The starting design is a 91-residue minibinder of three helices, which lays its third helix across a DUF4365 domain-containing protein from Pseudomonadota.

Target sequence: MDALLADSDTKEAYSIAYVCAVAASAGYAVATRHHDRDSIDLTIEAGESMRLKIDIQIKATVNLDGDGTTFRYALKQKNYDDLRIETQTPRILVVLHLPPEKEHWLTILDQELTLRNCAYWVCLTGLPVNDNQTSTTIDVPASNSFNTESLIELMRKSRSGRIS

Starting design: SETERMERIVRELERELERAVEELKELGMDEKAERAVRNAREAIKEVKEAIKQTDLSEEAIRRRNEFLKHLIKAHLRIVRRAVRRLRAAKQ

Modelled complex:
């Protein structure tokens, strides 16, 4: 467990790389953010003149509790307050579910590379303001896998400025 | 070759890391910055070893290398964040 606590930056680095790998497999570019004032870690962009974009906040966790249909995730209040606001560029949260031990995150075996476990996305736009001070627990649909195919669909929806 | 391309990319990223480290030394590294540098160096070391494995399909090698490139870049981002934080503290 000491490795888990000492590896918070390592979890961050891995989750950024995970999202970048998905974007690359879908053929999209990634721009990173230098300031965390709006709770966005990176922007995924189409490389075409259409300027399709999705802004992403990334979280990595070893604990993602759910009932088989929906995960519950405790989101830092600042991130909730920022991500619920409607913006011109659509914004989503991506939660990467990691195995507890770092050595299980990336496996190279035979002819395959495996990144464990799965990432999920959710759009919080329009959710109500509340007066919580520390965190708000949100629902993340288990059907919202974040992968190449779902990212292509999300980018298609971003053309209209609405994800959900 | 893909392995040679990846080796060049890793060398370039390692040079970028060391430039950031020199800046951190001028600014005065704190424990958080030192940890970020250690993590980035360890990631580069692990990547250098991982890219030697070529007993994989060409597609698997390309996908692995793309992920590993972004992993080093993500570590660099964290180190550069430490540079910005320490720069701001000196004002």
């Amino acid at each position: 467990m000491d490795a888990l606590l000492a590896d918070s930056d390592t979890k961050e680095a891995y989750s950024i790389a995970y999202v970048c790998a998905v974007a690359a497999s879908a053929g999209y570019a990634v721009a990173t953010r230098h300031h965390d004032r709006d709770s966005i870690d990176l922007t995924i962009e189409a490389g075409e003149s259409m300027r399709l974009k999705i802004d992403i906040q990334i979280k990595a966790t070893v604990n993602l509790d759910g009932d088989g249909t929906t995960f519950r995730y405790a989101l830092k209040q600042k991130n909730y307050d920022d991500l619920r606001i409607e913006t011109q560029t659509p914004r989503i949260l991506v939660v990467l579910h990691l195995p507890p031990e770092k050595e299980h995150w990336l496996t190279i075996l035979d002819q395959e590379l495996t990144l464990r476990n799965c990432a999920y996305w959710v759009c919080l736009t329009g959710l109500p303001v509340n007066d919580n001070q520390t965190s708000t627990t949100i629902d993340v649909p288990a059907s919202n896998s974040f992968n190449t195919e779902s990212l292509i669909e999300l980018m298609r929806k971003s053309r209209s400025g609405r994800i959900s | 070759s893909e392995t040679e391309r990846m080796e060049r990319i890793v060398r370039e990223l390692e040079r970028e890391l060391e430039r950031a480290v020199e800046e951190l030394k001028e600014l005065g590294m704190d424990e958080k910055a030192e940890r970020a540098v250690r993590n980035a160096r360890e990631a580069i070391k692990e990547v250098k070893e991982a890219i030697k494995q070529t007993d994989l399909s060409e597609e698997a090698i390309r996908r692995r290398n793309e992920f590993l490139k972004h992993l080093i870049k993500a570590h660099l981002r964290i180190v550069r964040r430490a540079v910005r934080r320490l720069r701001a503290a000196k004002q």

The binder's Phe67, His70, Leu71 and Ala74 cover a largely nonpolar helical surface that includes target Ala13, Ile16, Ala17 and Cys20. At one end of the interface, binder Leu56 and Arg64 rest against target Ile108. At the other, binder Arg81 forms a salt bridge with target Glu12, and binder Arg84 hydrogen-bonds to target His34. All structures and binding effects here are computed, not measured. Each step modifies the working design, meaning the best one so far.

## Step 1: Asn39Tyr, Ser57Glu, Arg64Ala, Arg81Gln

The binder bearing these four substitutions is predicted to stick to the target far worse than the starting design. No reliable bound arrangement emerges, so only the old contacts offer clues. Binder Asn39 and Ser57 merely graze the target, whereas Arg64 lies against target Ile108 and Arg81 pairs with target Glu12. Alanine lacks arginine's reach and glutamine lacks its charge, so either loss could matter, but the four effects cannot be separated. The starting design stays.

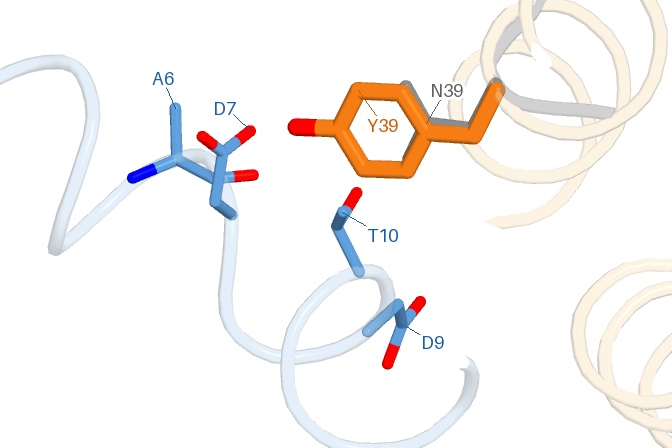
Asn39Tyr, laid onto the earlier design's pose near target Asp7, Asp9 and Thr10, with the old side chain gray, the new one orange and target residues blue. Dashes in these pictures mark polar contacts in a single prediction; a bond that most other predictions lack is treated as absent in the text.

## Step 2: Glu12Ala, Ala43Val, Glu58Pro, Arg77Tyr

If these substitutions are made, the binder is expected to bind better. Binder positions 12, 43 and 58 have no lasting contact with the target before or after. In the third helix, Arg77 touches target Ile16 and hydrogen-bonds to the backbone of target Arg33 and Asp41. Tyr77 gives up those bonds and lies against target Ile16 and Thr32, while binder Glu66 loses touch with target Ala24. The ring may suit this patch, but the gain could equally come from the other substitutions acting on the binder's fold. All four enter the working design.

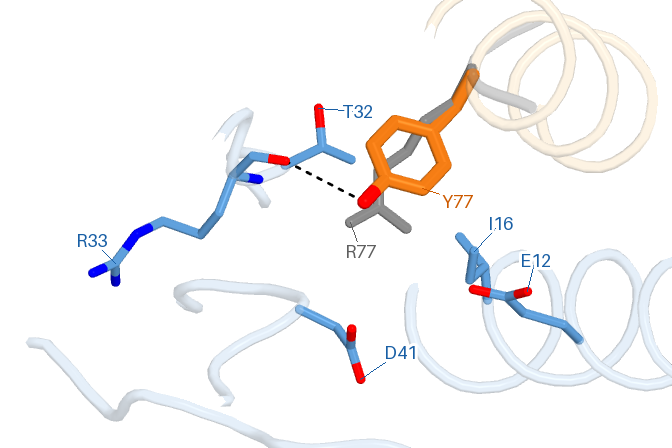
Arg77Tyr beside target Ile16, Thr32, Arg33 and Asp41.

## Step 3: Arg35Glu, Leu56Phe, Ile78Leu, Arg81Lys

Predicted binding with this set worsens sharply, and the binder cannot be placed with confidence. Beforehand, binder Ile78 fits against target Asp9, Glu12 and Ala13, next to the Arg81 salt bridge. Leucine and lysine look conservative, yet they alter branching and reach. Glu35 could also bring negative charge near target Asp7, and Phe56 adds bulk to a binder loop. Any of these might contribute, and none is kept.

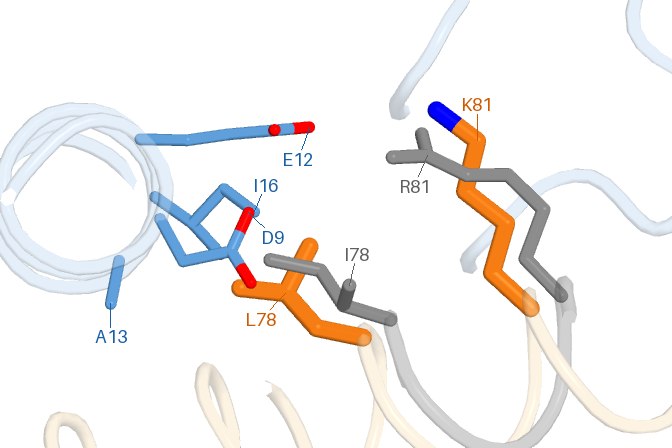
Ile78Leu and Arg81Lys with target Asp9, Glu12, Ala13 and Ile16.

## Step 4: Arg81Val

The binder bearing Arg81Val is predicted to hold the target far more weakly than the working design does. The salt bridge to target Glu12 disappears, and valine only brushes target His34. Binder Tyr77 also loses its contact with target Ile16. Because this substitution comes alone, it shows that position 81 matters, probably because a long, positive side chain is needed to meet the target's acid. Arg81 stays.

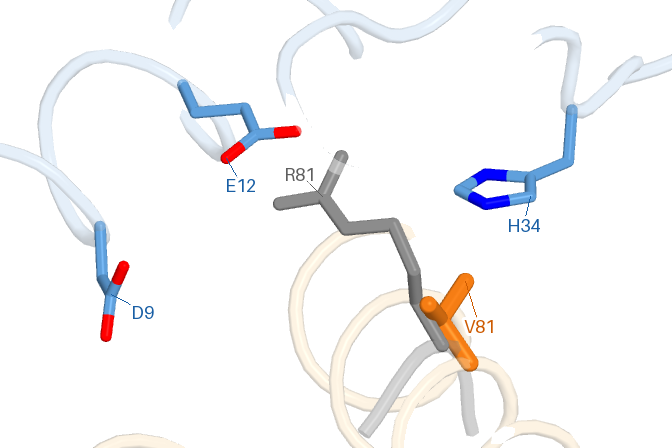
Arg81Val near target Asp9, Glu12 and His34.

## Step 5: Ala20Leu

If Ala20Leu is made, the modelled binder binds better. This position lies in the binder's first helix, and neither residue keeps up a contact with the target, so the interface contacts do not explain the gain. Leucine might fill space between the binder's own helices, though that is conjecture. Leu20 is carried forward.

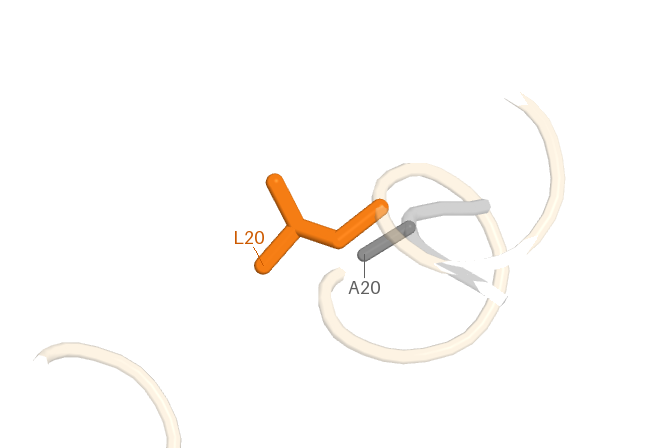
Ala20Leu, with no target residue close enough to be drawn.

## Step 6: His70Phe

Computed binding with His70Phe improves. From the binder's third helix, histidine touches target Ala17 and Cys20. Phenylalanine keeps those contacts and extends to target Ala21 and Ala24. These small side chains offer little to histidine's polar nitrogens, so a fully hydrophobic ring is plausibly the better cover for them. Phe70 joins the working design.

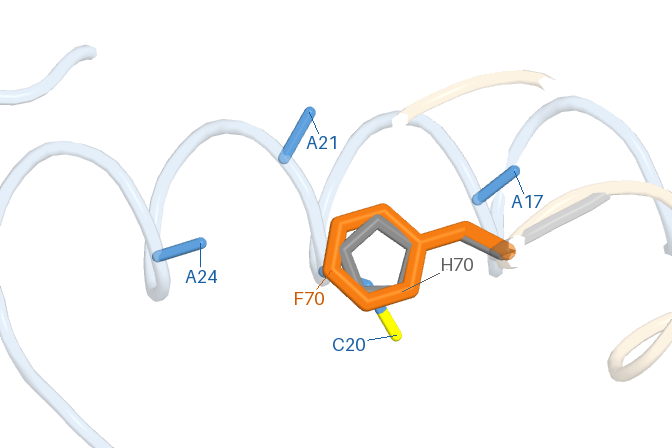
His70Phe against target Ala17, Cys20, Ala21 and Ala24.

## Step 7: Phe70Glu

The binder bearing Phe70Glu is predicted to stick far worse than the working design. Glutamate still reaches target Ala17 and Cys20, but not Ala21 or Ala24. Elsewhere, binder Leu71 gains contact with target Tyr14, and a salt bridge between binder Arg35 and target Asp7 is lost. A carboxylate pressed onto a nonpolar surface sheds water without gaining a partner. That likely cost fits the ordering at this position, with phenylalanine ahead of both polar alternatives. Phe70 remains.

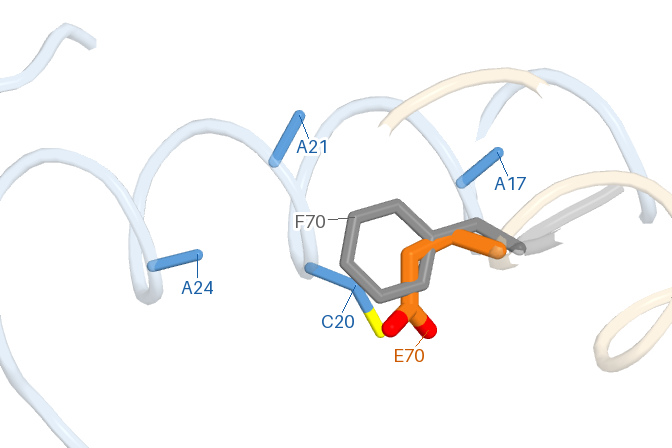
Phe70Glu facing target Ala17, Cys20, Ala21 and Ala24.

## Step 8: Glu34Arg

If Glu34Arg is made, the binder is expected to bind about equally well. Neither side chain at this second-helix position engages the target in a sustained way, which probably explains why even a charge reversal has so little effect. A tie does not replace the working design, so Glu34 stays.

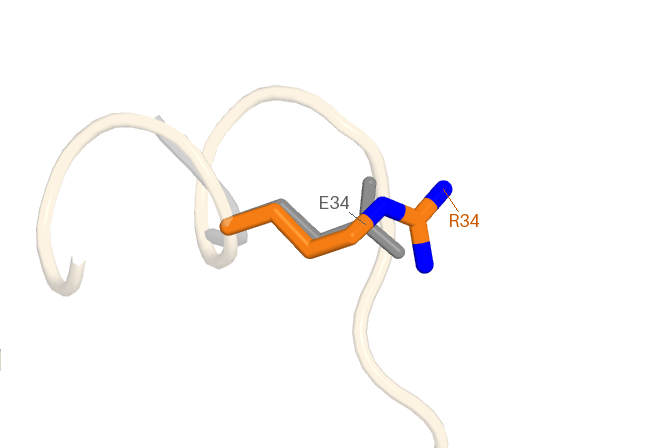
Glu34Arg, with no target residue near enough to show.

## Step 9: Leu56Met

Predicted binding with Leu56Met holds. In the loop before the binder's third helix, leucine rests on target Ile108. Methionine does the same and also reaches target Asp110, while binder Arg84 loses a hydrogen bond to target His34. A flexible hydrophobic side chain of similar size seems able to do leucine's job. The working design keeps Leu56.

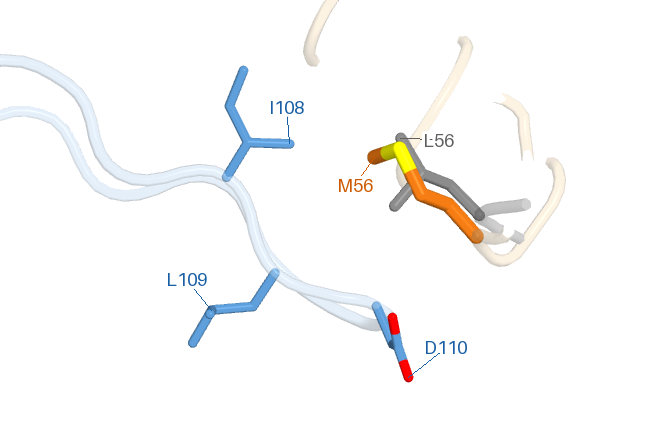
Leu56Met beside target Ile108, Leu109 and Asp110.

## Step 10: Ala60Pro

The binder bearing Ala60Pro is predicted to stick about as well as the working design. Alanine skims target Leu109 and Asp110, and proline adds an equally faint touch on target Gln111. Binder Arg84 again loses a hydrogen bond to target His34. Proline usually disrupts helices, but this site is near the start of the third helix, where its missing backbone hydrogen probably costs little. The substitution is not adopted.

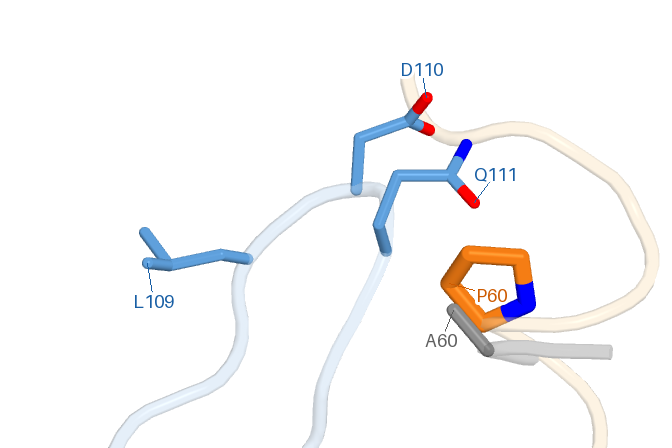
Ala60Pro near target Leu109, Asp110 and Gln111.

## Step 11: Arg35Glu, Leu56Phe, Leu68Arg, Tyr77Arg

If these four are made together, the binder is expected to bind far worse. It has no dependable placement on the target. Glu35 puts an acid where binder Arg35 pairs with target Asp7, Phe56 enlarges the residue on target Ile108, and Arg68 introduces charge near target Leu106. Arg77 removes the ring from target Ile16 and Thr32, although the starting design docks with arginine there. No single cause can be assigned, and the set is dropped.

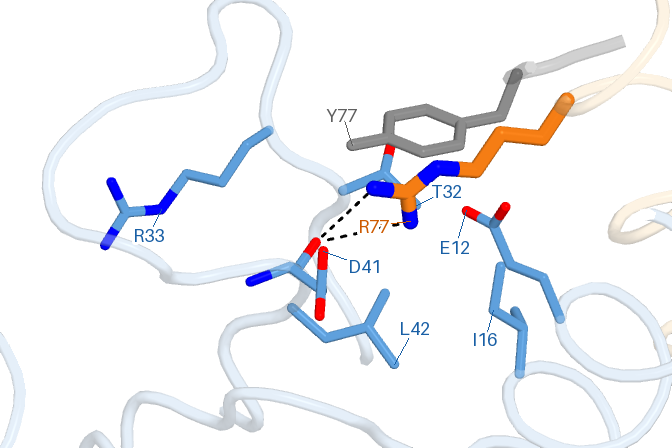
Tyr77Arg among target Ile16, Thr32, Arg33 and Asp41.

## Step 12: Asn39Asp

Modelled binding with Asn39Asp stays about level. In the working design, this second-helix asparagine hydrogen-bonds to target Asp7 and Thr10. Aspartate instead sits near the like charge of target Asp9. Binder Arg35 and Arg81 lose their salt bridges to target Asp7 and Asp9 respectively, and binder Arg84 loses a hydrogen bond to target His34. Meanwhile, binder Ala60 settles against target Asp110, and binder Arg63 hydrogen-bonds to that residue's backbone. The gains may offset the losses, or these polar contacts may simply be worth little. Asn39 is retained.

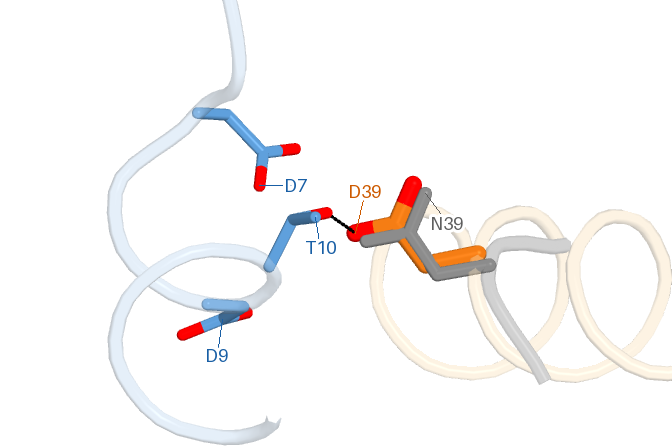
Asn39Asp with target Asp7, Asp9 and Thr10.

## Step 13: Leu71Phe

The binder bearing Leu71Phe is predicted to hold the target about as well as the working design. From the middle of the third helix, leucine touches target Ala17, while phenylalanine also spreads onto target Ala13 and Tyr14. Binder His75 gains contact with target Thr10, and binder Arg81 loses its bridge to target Asp9. There appears to be room for a ring, but broader contact brings no clear benefit. Leu71 stays.

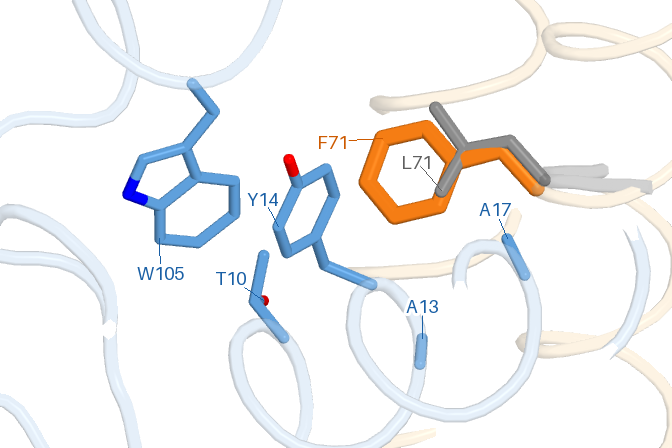
Leu71Phe over target Ala13, Tyr14 and Ala17.

## Step 14: Leu56Val, Arg63Ser, Arg81Ser, Arg84Gln

If this group is introduced, the binder is expected to bind far worse, and its position on the target becomes uncertain. Valine shortens the side chain on target Ile108, and Ser63 replaces an arginine that only grazes target Leu113. Ser81 removes the charge that pairs with target Asp9 and Glu12, while Gln84 changes the partner of target His34. Step 4 makes the loss of Arg81 a reasonable suspect, without clearing the others. The working design is unchanged.

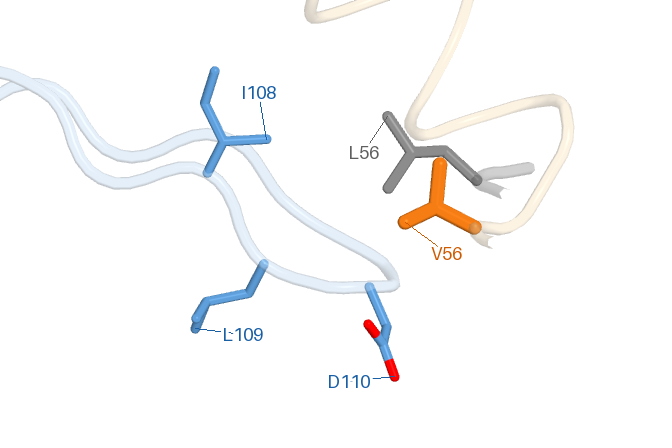
Leu56Val next to target Ile108, Leu109 and Asp110.

## Step 15: Ala74Leu

Predicted binding with Ala74Leu worsens greatly. The binder's alanine nestles against target Ala13 and Ile16 at the centre of the interface, and with leucine no convincing complex forms. The likely reason is space: where two helices approach closely, a methyl group fits, but a larger side chain can hold them apart however hydrophobic it is. Ala74 is kept.

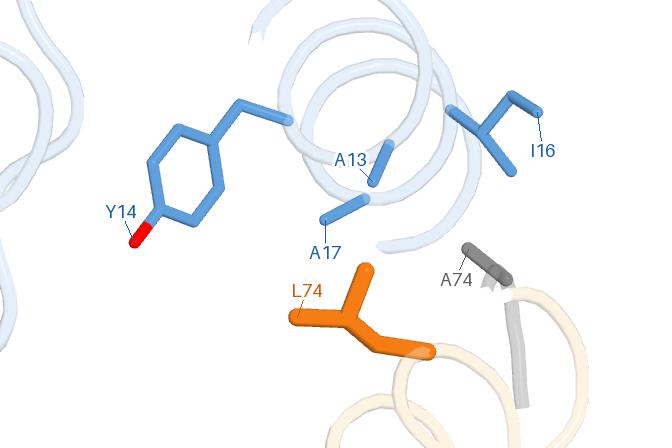
Ala74Leu opposite target Ala13, Tyr14, Ile16 and Ala17.

## Step 16: Tyr77Lys

The binder bearing Tyr77Lys is predicted to stick about as well as the working design. Lysine keeps the contact with target Thr32 but gives up target Ile16, and binder Arg84 loses a hydrogen bond to target His34. Lysine's hydrocarbon stem may partly stand in for the ring. An aromatic residue thus seems optional here, another reason not to credit step 2 to tyrosine alone. Tyr77 remains.

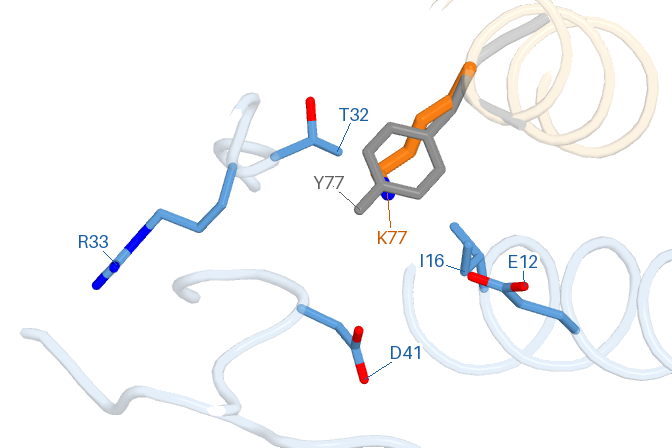
Tyr77Lys alongside target Ile16, Thr32, Arg33 and Asp41.

## The resulting design

The best design overall is the working design reached in step 6, which is predicted to bind far better than the start and has a confidently modelled interface. It carries Glu12Ala, Ala20Leu, Ala43Val, Glu58Pro, His70Phe and Arg77Tyr.

Final design: SETERMERIVRALERELERLVEELKELGMDEKAERAVRNAREVIKEVKEAIKQTDLSPEAIRRRNEFLKFLIKAHLYIVRRAVRRLRAAKQ

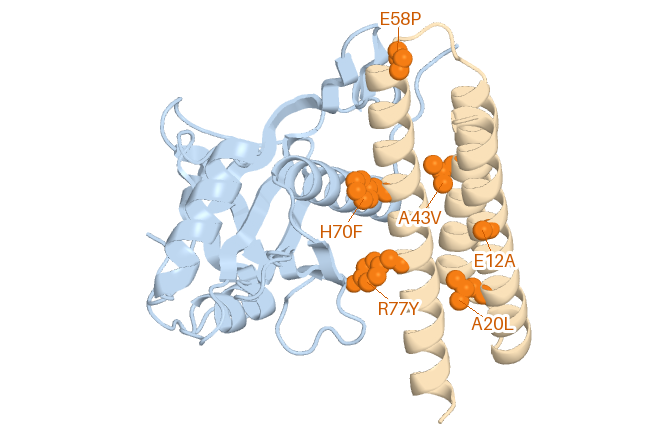
The whole final complex, with the target pale blue, the binder pale orange and side chains that differ from the start as orange spheres.

## What this target wants from a binder

The predictions favor a helix that matches the target's nonpolar surface in both chemistry and shape. Single substitutions give the clearest evidence at three binder positions: a hydrophobic ring at 70, over target Ala17, Cys20, Ala21 and Ala24; a small alanine at 74, against target Ala13 and Ile16; and arginine at 81, pairing with target Glu12. Binder Phe67, which lies against target Tyr14, Ala17, Leu106 and Leu115, also forms part of the interface, as do binder Arg64, His75 and Ile78, but none is tested alone.

Other binder positions allow some choice: leucine or methionine at 56, leucine or phenylalanine at 71, and tyrosine or lysine at 77. Several polar contacts made by binder Arg35, Asn39 and Arg84 can lapse with little net predicted change. Positions away from the target also deserve attention, as binder Leu20 shows.

The predictions argue against an acid at binder position 70, added bulk at 74, and giving up the arginine at 81.